Engineer: The target is a TIGR03089 family protein from Arthrobacter: MSQARTVDQLLTALRPDSSPALIWYGPDGERVELSGRVLDNWVAKTANLLAEELDAEPGAVVRLAMAPHWRSVVWALASWQVGATVDASGTGSAEAAAADVVVSSDLSALGSGPAYQVAVAEGALALGWPGELPEDVLDYAAEVRSYADVYLETGSADPQATALKYDGGEVTFADLLQVEPAERNILVPAAADWADVLRASVATWLGGGTVVLAHTSVQPEKLVESERITEQL

The starting binder is a nanobody: DVQLVESGGGLVQAGGSLRLSCAASGFTVSDYFMYWGRQAPGKGREWVSGIESGGGAKYYADSVKGRFTISRDNAKNTLYLQMNNLKPEDTALYYCARLLEPFDPFDYWGQGTQVTVSS

This is the structural model for those sequences.
Amino acid sequence: MSQARTVDQLLTALRPDSSPALIWYGPDGERVELSGRVLDNWVAKTANLLAEELDAEPGAVVRLAMAPHWRSVVWALASWQVGATVDASGTGSAEAAAADVVVSSDLSALGSGPAYQVAVAEGALALGWPGELPEDVLDYAAEVRSYADVYLETGSADPQATALKYDGGEVTFADLLQVEPAERNILVPAAADWADVLRASVATWLGGGTVVLAHTSVQPEKLVESERITEQL
Amino acid sequence: DVQLVESGGGLVQAGGSLRLSCAASGFTVSDYFMYWGRQAPGKGREWVSGIESGGGAKYYADSVKGRFTISRDNAKNTLYLQMNNLKPEDTALYYCARLLEPFDPFDYWGQGTQVTVSS
Repeated sequence: MSQARTVDQLLTALRPDSSPALIWYGPDGERVELSGRVLDNWVAKTANLLAEELDAEPGAVVRLAMAPHWRSVVWALASWQVGATVDASGTGSAEAAAADVVVSSDLSALGSGPAYQVAVAEGALALGWPGELPEDVLDYAAEVRSYADVYLETGSADPQATALKYDGGEVTFADLLQVEPAERNILVPAAADWADVLRASVATWLGGGTVVLAHTSVQPEKLVESERITEQL
Repeated sequence: DVQLVESGGGLVQAGGSLRLSCAASGFTVSDYFMYWGRQAPGKGREWVSGIESGGGAKYYADSVKGRFTISRDNAKNTLYLQMNNLKPEDTALYYCARLLEPFDPFDYWGQGTQVTVSS
């Protein structure tokens, strides 16, 4: 073996790495840089929150009702680490009623149904949601830091189970890491489809590269030299 | 041992100013992402302002933009928060913090200094 076959193996390979794995460029000149180690810290804490607070188990459905962002990428990876399906389909559909957890940075996207509702503050150093939350909505930024930064997986996701649902189809856990590794500094627009963002990111991390995820308000030409971009999605 | 000791809090009338200090020991302030957080009575913790390592960028929560200024003095190994045009809703226990790595969810906090803004 020389290539990770599971998300847990991918994260284990990133864990000792102090070089950049994910760089986020936000709308107000915000730059957030996560090393492989820091990315794994966020993912582990979020996976523990999913398992301990949100009752997530293999086969659970986590709906990402938010655009690509460094925090929503963390949620996708953490969902996969607990064996959950990430539902990243772009519209409110009948399938939203099947979700076990709904995650968003927009309170209007959070419902009142039986699913757990999670608010994600997007500010670079958010310690909590910046305003009031409904009583039944979990404040991710406030809660996540109290969880362990090591996730001890006790079982693996079924390789044939769905890892990702999106408007264009589905991807199984078996297929999720079936990408050609690419050692690159890739610029990824946050307006890209979730499937493209996540598959490009996995390929890049398998190759030891860096993903630069940029909000739509950011001018990509300004990043090419400063972030040594070798490829654009 | 890492220590962060905040000072400069107190009672001030609305519209007034205070300057908070955070004296650091056991590490070099300029090597780390440093920030100020606060916790109002009966409320959760809120980040206020941050500063990147070196001569890096400064960050402010929307509620304090234009009124608060973060800075540091590398010779004194000290972080500052200049707070102008204070409002009653700024009343809180103010902390300085050091991230273990940039944007790491784990950090080290001082004990804080109380700021009380009277109307």

Where is the site?

Analyst: It spans the target's strand from Arg31 to Ser35, helical residues Arg37, Val38, Asn41, Trp42, Lys45 and Arg145, and loop residues Ala124 to Gly128 and Asp149. Numbering is sequential along each chain, with no antibody scheme. Every binding verdict comes from scoring a predicted structure, so both structures and outcomes are computed, not measured.

Engineer: Would ordering Phe103Tyr, in CDR3, give me a better binder than I have now?

Analyst: Yes, a better one by prediction, and it becomes the incumbent. The starting nanobody has no reliable placement on the target. Tyr103 hydrogen-bonds to the backbone of target Arg31 and rests against Val32, Ala124 and Leu125, while its own backbone bonds to Trp42. The added hydroxyl may anchor the ring.

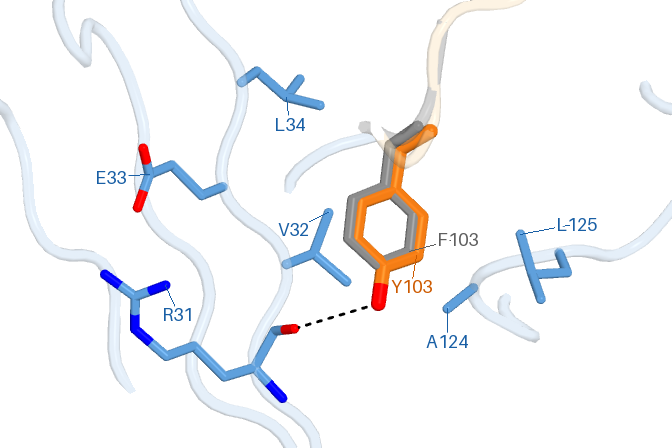
Phe103Tyr, with the old side chain gray, the new one orange, and target residues including Arg31, Val32 and Leu125 blue. Each close-up shows one of several predicted models, with close polar atoms joined by dashes; only those that persist from model to model count as bonds in the text.

Engineer: Does the Leu100Glu variant, also in CDR3, enhance binding?

Analyst: No, it sharply reduces predicted binding. Leu100 only grazes target Arg37, and although glutamate could pair with arginine, the variant has no dependable pose. Such a slight contact doesn't explain the loss.

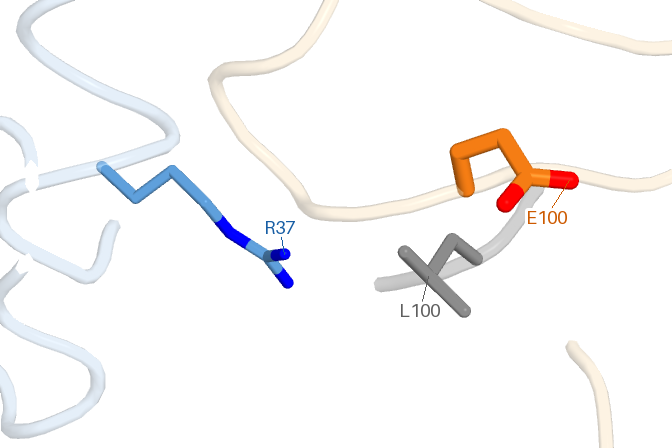
Leu100Glu laid onto the incumbent's pose, beside target Arg37.

Engineer: Does combining Leu100Glu, Pro102Met and Phe106Asn in CDR3 make this a better binder?

Analyst: Yes, a far better one in the model, and all three carry forward. Glu100 grazes target Arg37 as leucine did. Pro102 only brushed target Glu33, whereas Met102 packs against Leu125. Phe106 skimmed target Lys45, whereas Asn106 hydrogen-bonds to Lys45 and Asp149. Binder Phe33 loses contact with target Leu125. A greasy side chain beside leucine and an amide between charges seem well matched, but this variant can't apportion credit.

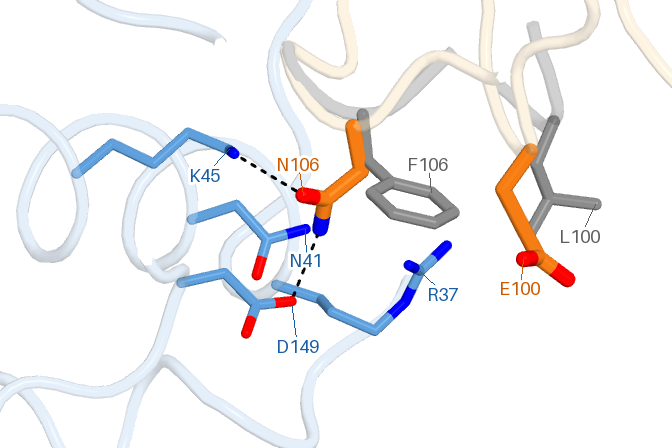
Phe106Asn and Leu100Glu with target Arg37, Asn41, Lys45 and Asp149.

Engineer: Would ordering Tyr103Trp, Pro105Gln and Asn106Thr together improve on that?

Analyst: No, expect a much worse binder, with no trustworthy pose. In the incumbent's CDR3, Tyr103 and Asn106 make their hydrogen bonds, and Pro105 nestles against target Asn41, Trp42 and Lys45. A bulkier ring, a looser backbone or a shorter polar reach could each be responsible.

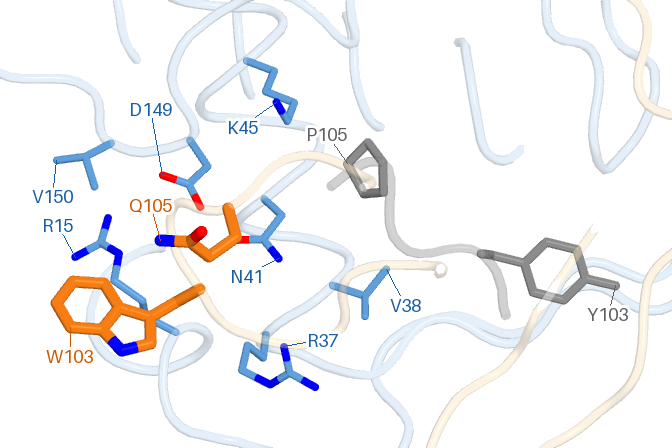
Tyr103Trp and Pro105Gln laid onto the incumbent's pose, with target residues including Val38, Asn41 and Lys45.

Engineer: Does Glu52Gly, in CDR2, enhance binding?

Analyst: No, predicted binding is essentially unaltered, so the incumbent stays. Neither glutamate nor glycine keeps a consistent contact with the target, which probably explains the indifference.

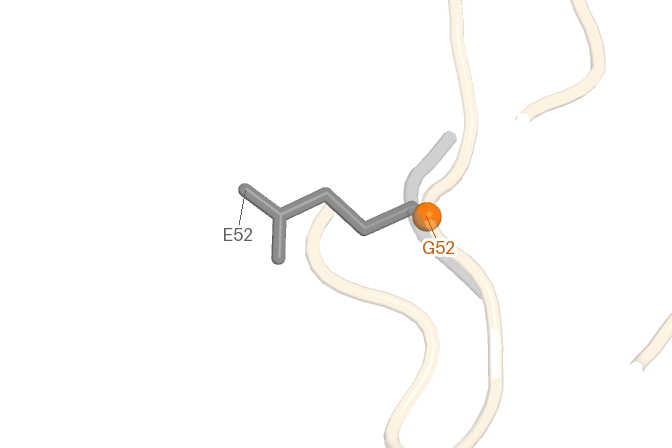
Glu52Gly, with no target residue near enough to draw.

Engineer: Does the reversion Tyr103Phe make it a better binder?

Analyst: No, a far worse one by prediction. Phenylalanine keeps the packing against target Val32, Leu34, Ala124 and Leu125, and the backbone bond to Trp42. It loses the hydroxyl's bond to the Arg31 backbone, which suggests that a ring here needs that polar anchor.

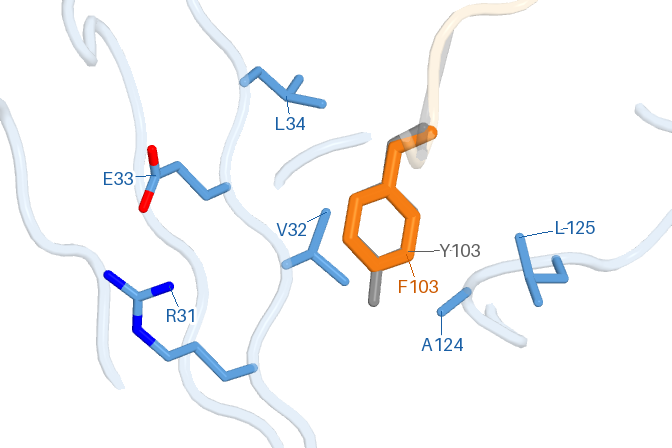
Tyr103Phe with target Arg31 to Leu34, Ala124 and Leu125.

Engineer: Would I get a better binder by ordering Glu101Phe, in CDR3?

Analyst: No, the prediction is much worse. Glu101 hydrogen-bonds to target Ser35, forms a salt bridge with Arg37 and leans on Val38. Phenylalanine can supply neither polar interaction, which is probably why the variant has no convincing placement.

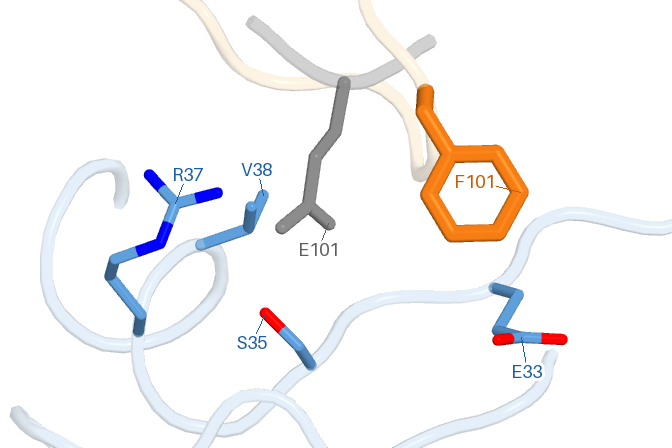
Glu101Phe with target Glu33, Ser35, Arg37 and Val38.

Engineer: Does the Tyr103Lys variant enhance binding?

Analyst: No, it greatly reduces modelled binding, and the pose becomes uncertain. Tyrosine's anchored ring lies among target Val32, Leu34, Ala124 and Leu125, and these nonpolar neighbours likely accommodate a charge poorly.

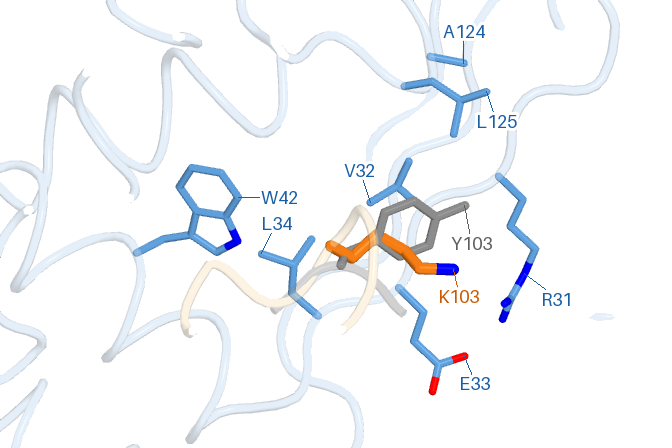
Tyr103Lys with target residues including Val32, Leu34, Trp42 and Leu125.

Engineer: Does Asn106Gly make this a better binder?

Analyst: No, a much worse one, as computed. Asn106 sits against target Asp149 and hydrogen-bonds to both it and Lys45, while glycine hardly reaches Lys45. An amide can donate and accept hydrogen bonds, which seems to suit these opposite charges. Glycine may also loosen the loop.

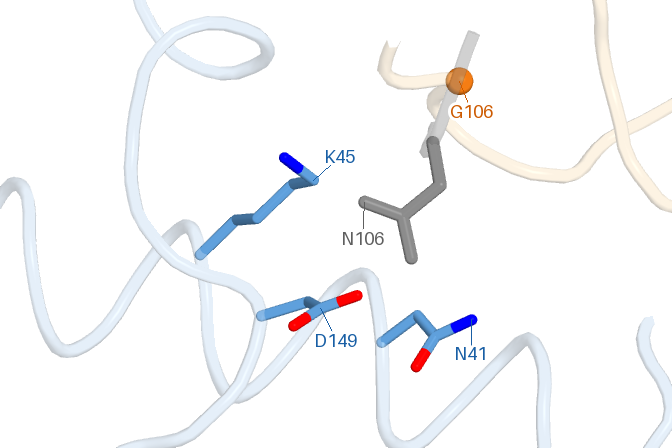
Asn106Gly with target Asn41, Lys45 and Asp149.

Engineer: Would ordering Leu99Arg, in CDR3, give me a better binder?

Analyst: Yes, it is predicted to bind better and becomes the incumbent. Leu99 has no lasting target contact, and Arg99 comes close to target Arg145. Two positive charges would ordinarily repel, so the contacts don't account for the gain.

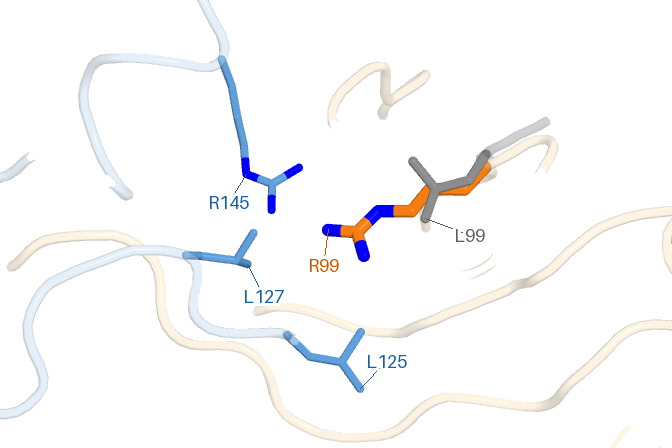
Leu99Arg with target Leu125, Leu127 and Arg145.

Engineer: Does Tyr103Ala enhance binding?

Analyst: Yes, it enhances predicted binding, and it is kept. Alanine gives up tyrosine's contacts with target Arg31, Val32, Ala124 and Leu125, retaining the Leu34 packing and the backbone bond to Trp42. Elsewhere, binder Arg99 and Glu101 gain hydrogen bonds to the backbones of target Ala124 and Ser35, respectively, while binder Asp104 loses one to target Asn41. Perhaps a ring earns its space only when anchored, whereas a small side chain lets its neighbours settle in.

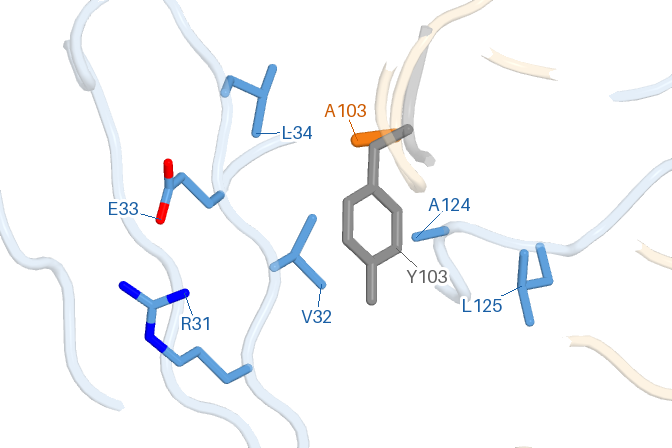
Tyr103Ala with target Arg31 to Leu34, Ala124 and Leu125.

Engineer: Do Tyr59Phe, Glu101Trp and Asn106His together make it a better binder?

Analyst: No, a far worse one in the model. Position 59, in CDR2, just brushes target Leu125 either way. Trp101 still touches target Val38 but loses glutamate's bonds to Ser35 and Arg37. His106 packs against target Asn41, Lys45 and Asp149, keeping the hydrogen bond to Asp149 but not to Lys45. Binder Asp104 also loses target Arg37 and Val38. Losing Glu101 is a plausible cause, given Glu101Phe, but isn't isolated here.

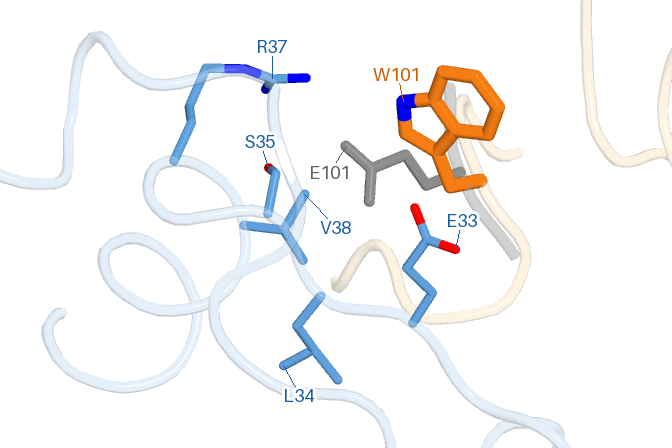
Glu101Trp with target residues including Ser35, Arg37 and Val38.

Engineer: Would ordering Pro105Arg get me a better binder?

Analyst: No, expect a far worse one, without a reliable pose. Pro105 fits against target Asn41, Trp42 and Lys45, and its backbone hydrogen-bonds to Arg145. Arginine removes the rigid ring and would bring positive charge near Lys45 and Arg145, and either change could hurt.

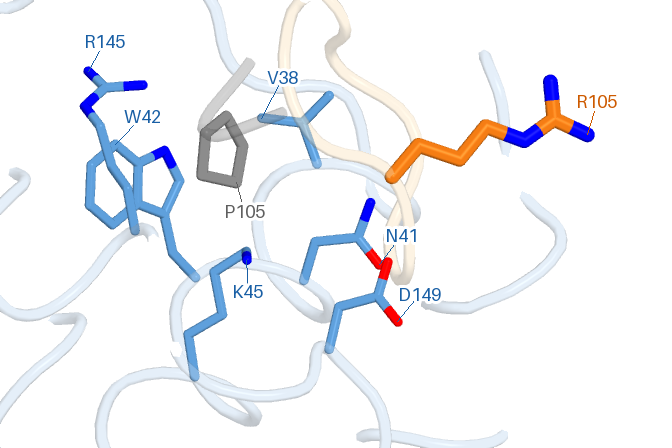
Pro105Arg laid onto the incumbent's pose, with target residues including Trp42, Lys45 and Arg145.

Engineer: Does the reversion Met102Pro enhance binding?

Analyst: No, it strongly reduces predicted binding. Met102 lies against target Val32 and Leu125. With proline the pose shifts, and that residue meets target Val32, Trp70 and Ala124, with a backbone bond to Trp42. Binder Phe33 and Tyr35 pick up target Leu127, but binder Arg45, Trp47 and Arg99 lose target Leu127, Leu125 and Ala124, respectively. Binder Asp62 also approaches the like-charged target Glu132. Methionine appears to help hold the more favorable arrangement.

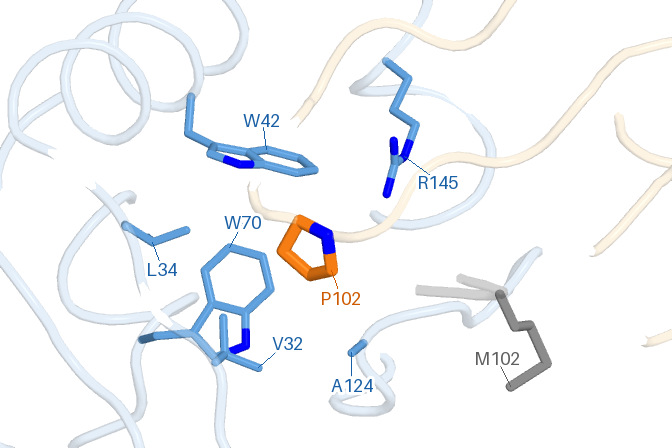
Met102Pro, with the old binder laid onto the new pose and target residues including Val32, Trp42, Trp70 and Ala124.

Engineer: Which design is best overall?

Analyst: The one carrying Leu99Arg, Leu100Glu, Pro102Met, Phe103Ala and Phe106Asn. Its modelled interface is confident, and its predicted binding is far better than the start's: DVQLVESGGGLVQAGGSLRLSCAASGFTVSDYFMYWGRQAPGKGREWVSGIESGGGAKYYADSVKGRFTISRDNAKNTLYLQMNNLKPEDTALYYCARREEMADPNDYWGQGTQVTVSS

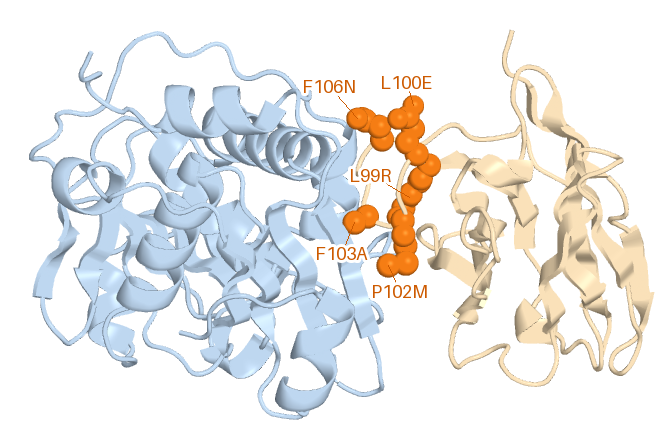
The final complex, with the target pale blue, the binder pale orange and side chains that differ from the start as orange spheres.

Engineer: So what does this target want from a binder?

Analyst: The predictions favor an acidic CDR3 facing the target's arginines. Binder Glu100, Glu101 and Asp104 pair with target Arg37, and binder Asp107 with target Arg145. Glu101 has the clearest support, while Glu100 is harmful alone and enters only alongside other mutations.

They also favor a flexible hydrophobic methionine at binder position 102, a small alanine at 103, proline at 105 against the target helix, and an amide at 106 bridging target Lys45 and Asp149. Arginine is preferred to leucine at 99, for unclear reasons. Outside CDR3, binder Phe33 and framework Trp47 cover target Leu125, while framework Arg45 and Trp109 cover target Leu127.

The predictions argue against aromatics at 101, proline at 102, lysine or an unanchored ring at 103, arginine at 105 and glycine at 106.